Shaping a nanobody against a yeast elongation factor 1 gamma homolog

A protein surface that mixes hydrophobic side chains with exposed polar groups poses a chemical problem: a binder must cover the first without stranding the second away from water. The target here, the GST C-terminal domain of a putative elongation factor 1 gamma homolog from Saccharomyces cerevisiae, offers such a surface across its helices and loops. All structures are computer models, and every effect on binding is predicted from them rather than measured.

Target sequence: DFKTRADILRWESLSNSDFLNEVCEVFFPLIGVKPYNATEFKAARENVDTIVSLYEKRLKKQQYLVCDDHETLADLISAAAFSLGFISFFDETWRSKHPEVTRWFNRVIKSRFFEGEFESFKMCETEMQPIK

Starting nanobody: ELQLVESGGGLVQAGGSLTVSCAASGDIAGIVMMGWSRQAPGKERELVAEIILFMLKNYADTVKGRFTISRDNAKNTLYLQMNSLKPEDTAMYYCAAVQYSRGRDYLHWGQGTQVTVSG

Predicted complex (target, then binder):
Amino acid sequence: DFKTRADILRWESLSNSDFLNEVCEVFFPLIGVKPYNATEFKAARENVDTIVSLYEKRLKKQQYLVCDDHETLADLISAAAFSLGFISFFDETWRSKHPEVTRWFNRVIKSRFFEGEFESFKMCETEMQPIK
Amino acid sequence: ELQLVESGGGLVQAGGSLTVSCAASGDIAGIVMMGWSRQAPGKERELVAEIILFMLKNYADTVKGRFTISRDNAKNTLYLQMNSLKPEDTAMYYCAAVQYSRGRDYLHWGQGTQVTVSG
Repeated sequence: DFKTRADILRWESLSNSDFLNEVCEVFFPLIGVKPYNATEFKAARENVDTIVSLYEKRLKKQQYLVCDDHETLADLISAAAFSLGFISFFDETWRSKHPEVTRWFNRVIKSRFFEGEFESFKMCETEMQPIK
Repeated sequence: ELQLVESGGGLVQAGGSLTVSCAASGDIAGIVMMGWSRQAPGKERELVAEIILFMLKNYADTVKGRFTISRDNAKNTLYLQMNSLKPEDTAMYYCAAVQYSRGRDYLHWGQGTQVTVSG
């Protein structure tokens, strides 16, 4: 229905623009693709957590971002953006503070859409440090 | 071991088009991101485009609207279609892949392919 489609577009837009941009500003220095800048890195880390709080709040109320009982494209796109965090800086301490997002992510990566690509996925135990 | 081999570089006139390719082989499981970076002489390597989980595409501001990244999952091949090329696009273009951890080695690079834009 129209409300459901509007919700899908809303969460897709957040994930594809605001959230992905901030995650990449943390991720790229961690893996050495971009030079580390302490001020920018700290700001990006704070911005990531601010945006994640919206996901955590939503997922306290329902199993998936748009619907309670099944994934939509919104979940798949958002999980792609989150995966960069979970492999690099959403460590055990972070995950303990964001249990709903973590549970949701583990559920979504089992989707057939991903064609088994996450079958051996492992989240980082300890946050990566910037290279150099 | 994951292996990345670029191809398709060459000399092209300003305003022209070129496609570079990156074939991934070997241990290809668990690739969460693939992308292109470039390095011009005397400059730092810069990100050009990336694709995350076969669906999220992101581009450097300097190439938006001109470059298109895509991935053929069946062939495990990453492409960068470059249109409206400018002399400042001249660089060695490197394929990169991020594979979730087997120890510390998340990031893999190819050897690069040279793109030279004359004009």

Numbering runs sequentially along each chain, without an antibody scheme. Replacements are always in the nanobody, and each variant is compared with the parent sequence, the best design up to that point.

What does Gly30Tyr do in CDR1, where glycine only grazes target Glu117? It gives a poorer predicted binder and is set aside. The model finds no reliable binding position, so a lack of room for the ring is only a guess.

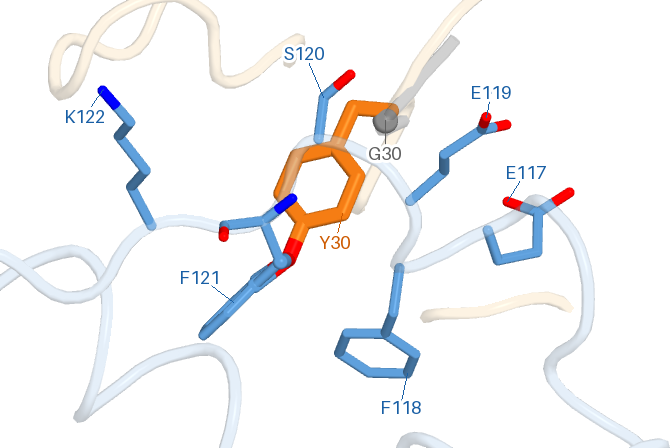
Gly30Tyr near target Glu117 and Phe118, with the old side chain gray, the new one orange and target residues blue. Dashes in these pictures mark polar contacts in a single prediction; some don't hold up in repeat predictions, and the text doesn't count them.

In CDR3, Tyr100 rests against target Ile87, Ser120 and Phe121 and hydrogen-bonds to the backbone of Glu117 and Phe121, so how does Tyr100Ile fare? Predicted binding is about the same, and tyrosine stays. Isoleucine keeps the packing on target Ile87 and Phe121 without the hydrogen bonds, suggesting that tyrosine's bonds bring little net gain.

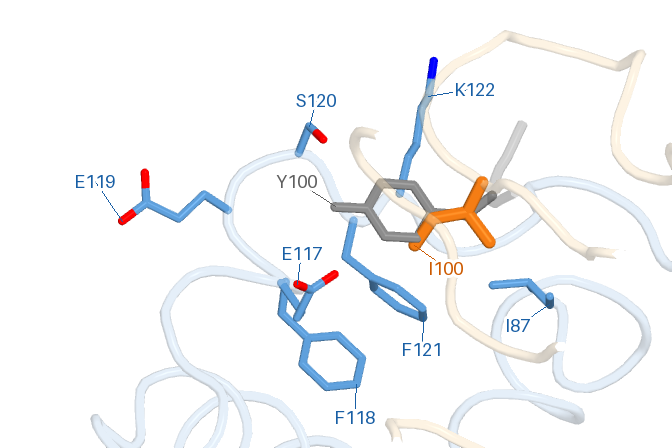
Tyr100Ile beside target Ile87, Glu117 and Phe121.

What follows from Asn58Asp in CDR2, where asparagine lightly brushes target Asn21? By the model, this variant is less likely to bind, so asparagine remains. No dependable complex emerges, but the two side chains are so alike in shape that the added charge or lost hydrogen-bond donor is a plausible cause.

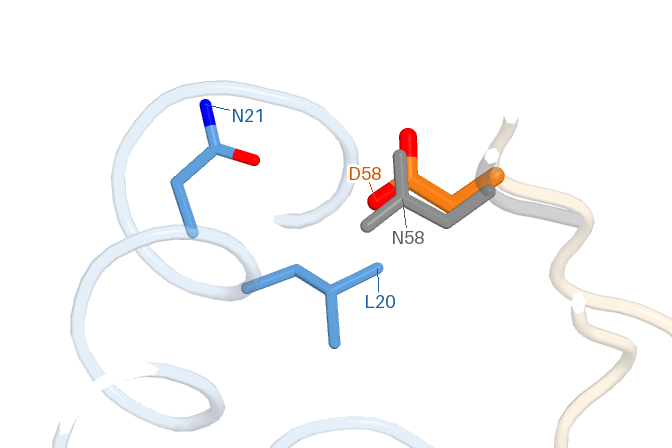
Asn58Asp near target Leu20 and Asn21.

How do Ile52Asn, Met55Leu and Tyr100Gln act together? Ile52 lies on target Leu20, Ala80 and Leu84, Met55 on target Leu76, Ile77 and Phe113, and Tyr100 by target Ile87 and Phe121. The result is a poorer predicted binder, which is dropped. Its placement is uncertain; a polar amide in the hydrophobic site at 52 may contribute, but no replacement is isolated.

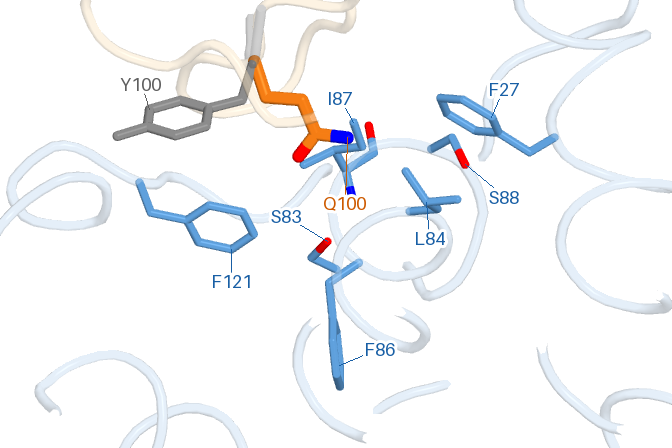
Tyr100Gln, overlaid on the parent's pose, near target Ile87 and Phe121.

What if Tyr100His puts a smaller ring where tyrosine meets target Ile87 and the loop around Phe121? This is a better predicted binder and becomes the parent sequence. Histidine contacts target Ile87, Phe121 and Lys122 and hydrogen-bonds to the Lys122 backbone. Nanobody Asp105 gains contact with target Ile87, while nanobody Leu53 and Tyr106 lose contacts. The compact ring probably offers its polar atom at a more suitable distance from the loop.

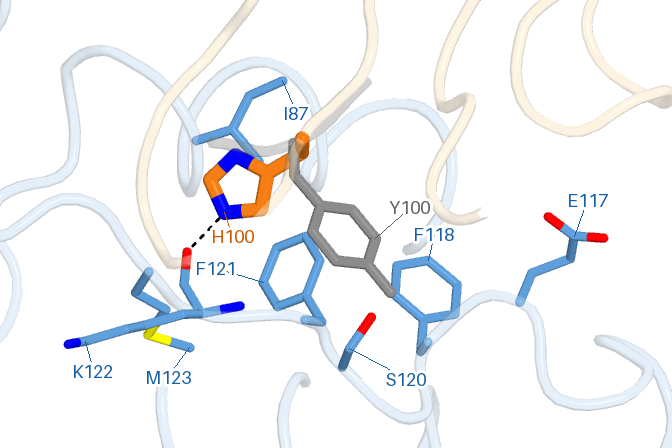
Tyr100His among target Ile87, Phe121 and Lys122.

Glu50 in CDR2 sits against target Phe28, so what comes of Glu50Val? The model rates the variant more likely to bind, and valine is carried forward. It still touches target Phe28, and nanobody Asn58 now hydrogen-bonds to target Asn21. A hydrocarbon likely suits the aromatic ring better than a carboxylate, which is costly to pull out of water.

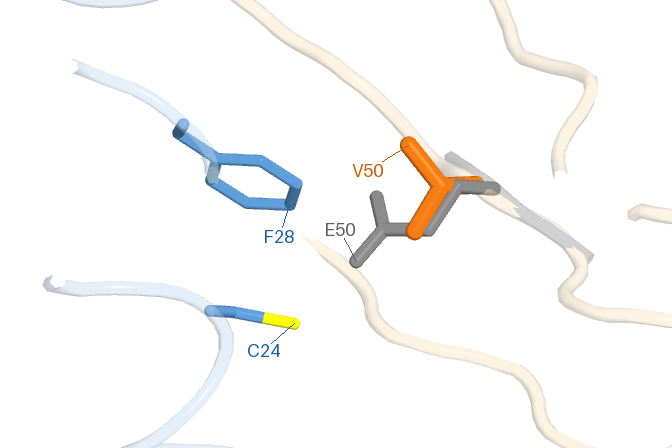
Glu50Val beside target Cys24 and Phe28.

What happens with Ile52Asn, Arg102Phe and Gly103Asn, given that Ile52 covers the target patch around Leu84 while the two CDR3 residues just skim target Lys122? The combination is a far poorer predicted binder and is not kept. It has no trustworthy modelled position. Lost hydrophobic packing at 52 is again a suspect, though either CDR3 replacement could contribute.

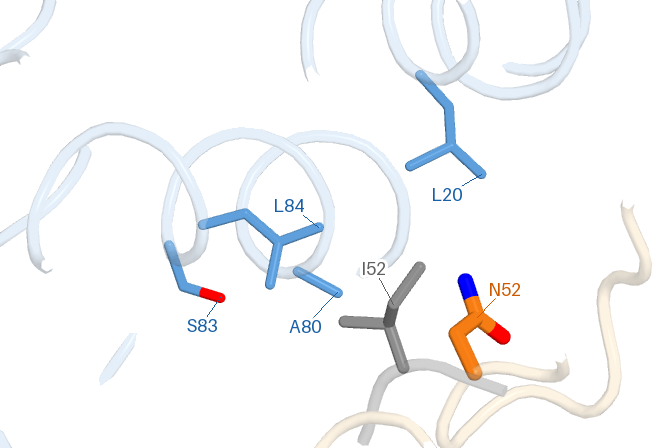
Ile52Asn with target Leu20, Ala80 and Leu84.

Leu56 in CDR2 nestles among target Asn16, Leu20, Ile77, Ala80 and Ala81, so how does Leu56Phe compare? Binding is far less likely, by the model, and leucine stays. Phenylalanine reaches the same residues, but nanobody Met33, Ile52 and Leu53 lose contact with target Phe27, Leu20 and Phe118, respectively. The larger ring seems to prop its neighbors away from the surface.

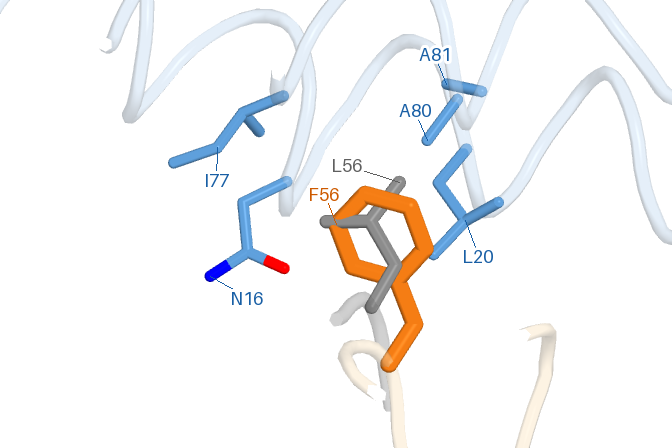
Leu56Phe among target Asn16, Leu20, Ile77, Ala80 and Ala81.

What is the joint effect of Val50Glu, Asn58Leu and His100Tyr? In the parent sequence, Val50 touches target Phe28, Asn58 bonds to target Asn21, and His100 bonds to the target's Lys122 backbone. A far poorer predicted binder results, and the parent stands. The model cannot place it with confidence, but returning a charge to the aromatic patch while removing those hydrogen-bonding groups could explain the drop.

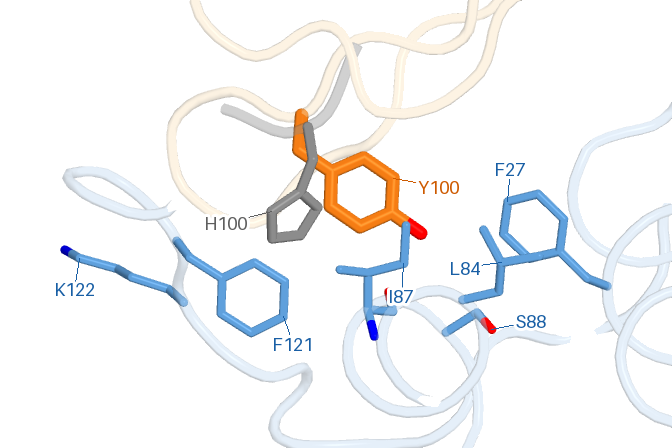
His100Tyr, laid onto the parent's pose, near target Ile87, Phe121 and Lys122.

How about Met33Gln, Val50Leu and Ile52Val? Met33 in CDR1 covers target Phe27 and Phe28, Val50 shares the latter, and Ile52 meets target Leu20, Ala80 and Leu84. The model finds this variant far less likely to bind, so it is discarded. Gln33 trades the aromatic rings for target Leu84, Leu50 keeps target Phe28, and Val52 no longer reaches target Leu20. Thinner hydrophobic coverage is a reasonable reading, with each replacement's share unknown.

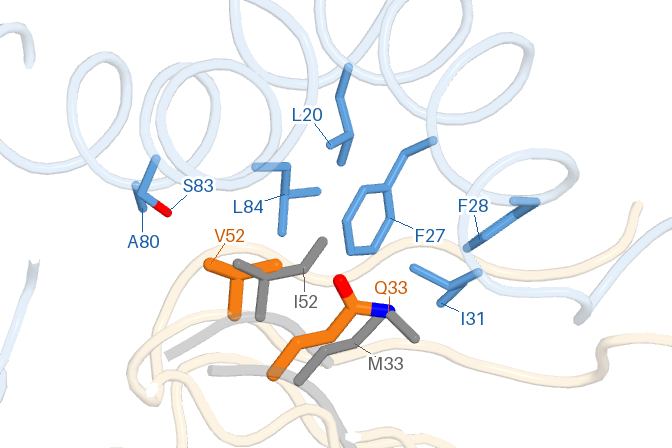
Ile52Val and Met33Gln near target Leu20, Phe27, Phe28 and Leu84.

What does His100Tyr do alone, where histidine touches target Ile87 and Phe121 and bonds to the Lys122 backbone? It makes a poorer predicted binder, so histidine is retained. Tyrosine bonds to the backbone of target Glu117, Ser120 and Phe121, but both it and nanobody Asp105 are out of contact with target Ile87. Extra hydrogen bonds apparently do not make up for the altered fit.

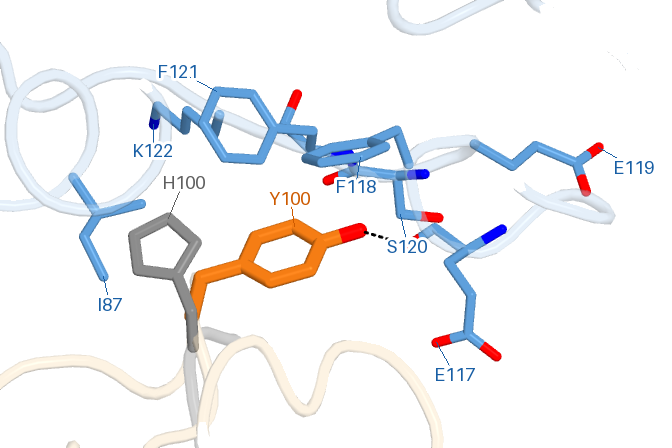
His100Tyr with target Ile87, Glu117, Ser120 and Phe121.

And how does His100Val fare in that same site by target Ile87, Phe121 and Lys122? It is far less likely to bind, by the model, and is left behind. Valine preserves contact with target Ile87 and Phe121, but its side chain cannot hydrogen-bond. Since isoleucine earlier only matched tyrosine, hydrophobic contact alone seems unable to supply histidine's advantage.

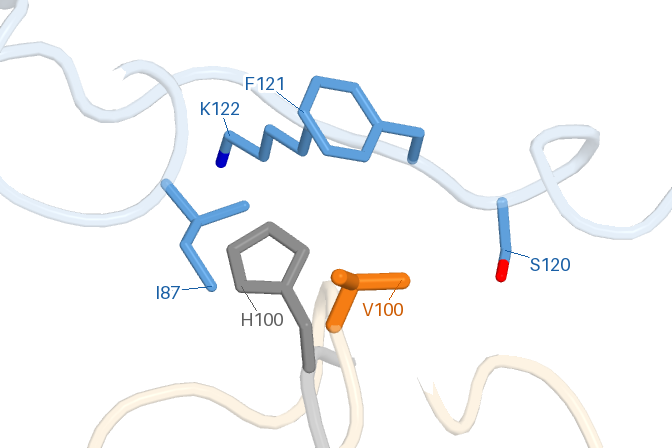
His100Val beside target Ile87, Phe121 and Lys122.

What do Ile52Asp, His100Tyr and Arg102His bring, in place of packing around target Leu84, a bond to the target's Lys122 backbone and a glancing touch on that lysine? They yield a far poorer predicted binder, and none is adopted. No convincing complex is modelled. Tyrosine is unfavorable alone, and a charge in the hydrophobic site at 52 probably adds to the cost.

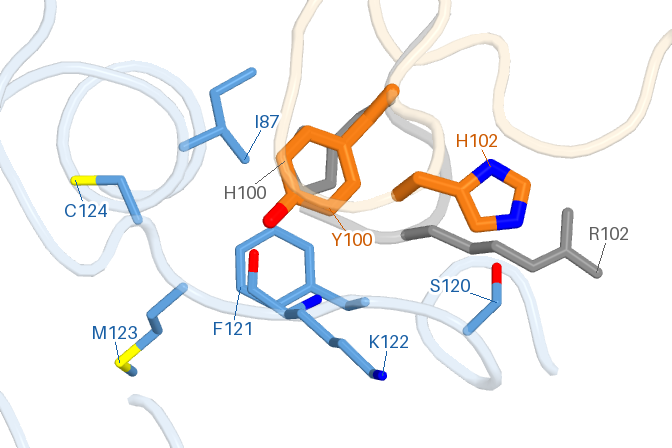
His100Tyr and Arg102His, superimposed on the parent's pose, near target Phe121, Lys122 and Met123.

Where do Leu53Met, Phe54Gly and Asp105Asn lead? In CDR2, Leu53 touches target Ala80 and Phe118 and Phe54 touches target Phe113, while Asp105 in CDR3 leans on target Ile87. This is a far better predicted binder, and all three enter the parent sequence. Met53 keeps leucine's partners, Gly54 has no lasting contact, and Asn105 meets target Ile31 and Ile87 and hydrogen-bonds to the Ile87 backbone. A neutral amide may suit that spot better than a charge, and glycine may relax CDR2, but the credit cannot be divided.

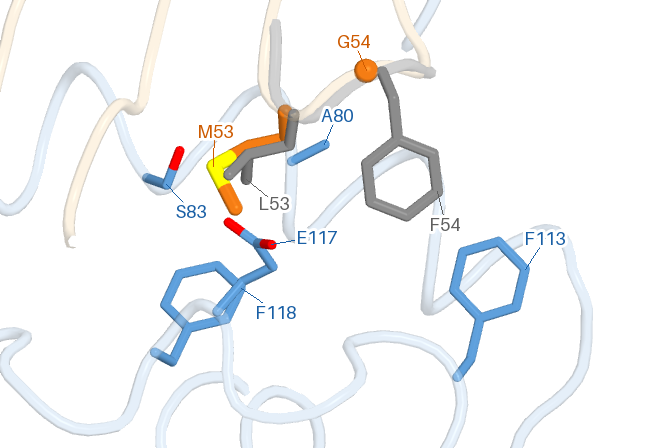
Leu53Met and Phe54Gly near target Ala80, Phe113 and Phe118.

With Asn105 against target Ile31 and bonded to the Ile87 backbone, what does Asn105Met do? The model makes it far less likely to bind, and asparagine stays. Methionine spreads over target Phe27, Ile31, Ile87 and Met128 but forfeits the hydrogen bond, while nanobody Met55 and Val98 lose target Phe113 and Phe27, respectively. A short polar anchor appears to be worth more here than broader packing.

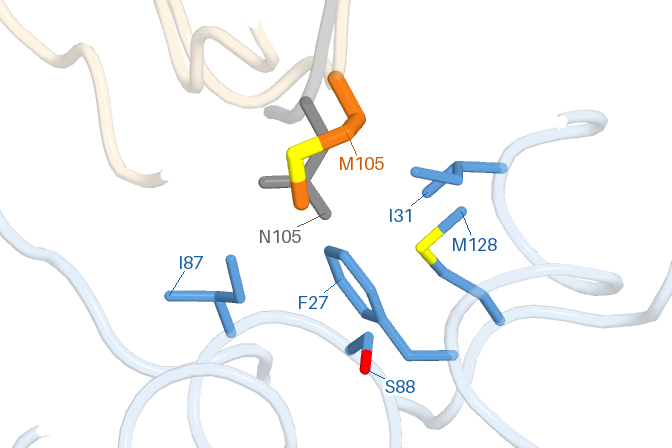
Asn105Met among target Phe27, Ile31, Ile87 and Met128.

What of Met53Trp, where methionine lies on target Ala80 and Phe118? It is about as likely to bind, by the model, so the parent sequence is unchanged. Tryptophan holds those contacts and hydrogen-bonds to target Ser83. Nanobody Val32 gains target Ile87 as nanobody Val98 loses target Phe27, so gains and losses may cancel.

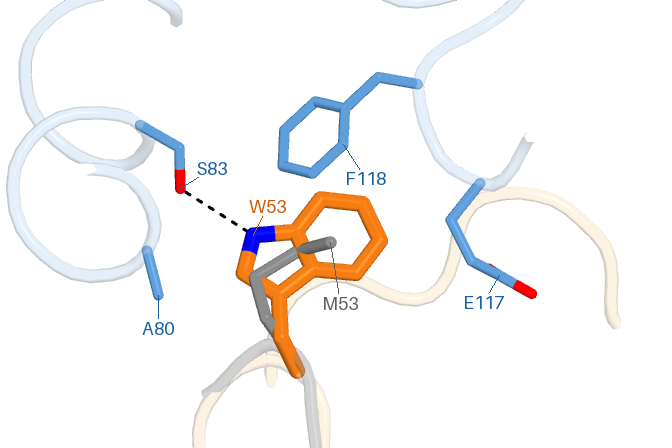
Met53Trp beside target Ala80, Ser83 and Phe118.

The best design overall carries Glu50Val, Leu53Met, Phe54Gly, Tyr100His and Asp105Asn. It is a far better predicted binder than the start, with a confidently modelled interface.

Final nanobody: ELQLVESGGGLVQAGGSLTVSCAASGDIAGIVMMGWSRQAPGKERELVAVIIMGMLKNYADTVKGRFTISRDNAKNTLYLQMNSLKPEDTAMYYCAAVQHSRGRNYLHWGQGTQVTVSG

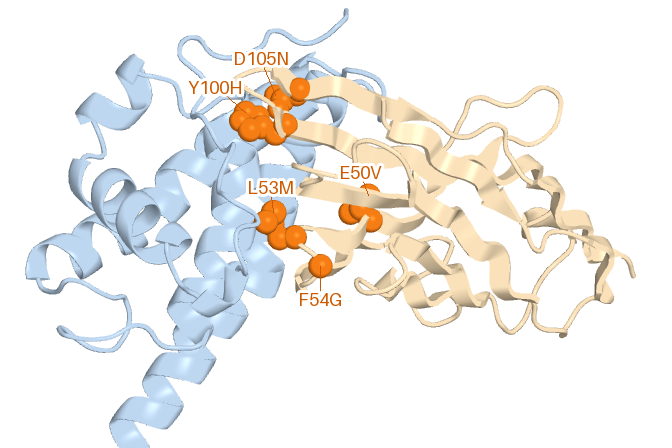
The whole final complex, with the target pale blue, the nanobody pale orange and side chains that differ from the start as orange spheres.

The predictions favor a hydrophobic CDR2 fitted closely to the target's helices: Ile52 on target Leu20 and Leu84, Met55 on target Leu76, Ile77 and Phe113, and Leu56 against target Ala80 and Ala81. Nanobody position 53 accepts methionine or tryptophan, and 54 can do without a ring. Nanobody Met33, Leu47, Val50, Val98 and Leu107 supply nonpolar cover for the target patch formed by Phe27, Phe28, Ile31 and Val33.

Around this core, the model prefers compact hydrogen-bonding side chains: Asn58 for target Asn21, His100 for the target's Lys122 backbone, and Asn105 for the target's Ile87 backbone. In the nanobody, it disfavors negative charge at 50 or 58, an aromatic ring at 30 or 56, and trading the polar groups at 100 or 105 for hydrophobic packing alone. Polar residues at 52 also look unfavorable, although that evidence comes only from combined replacements.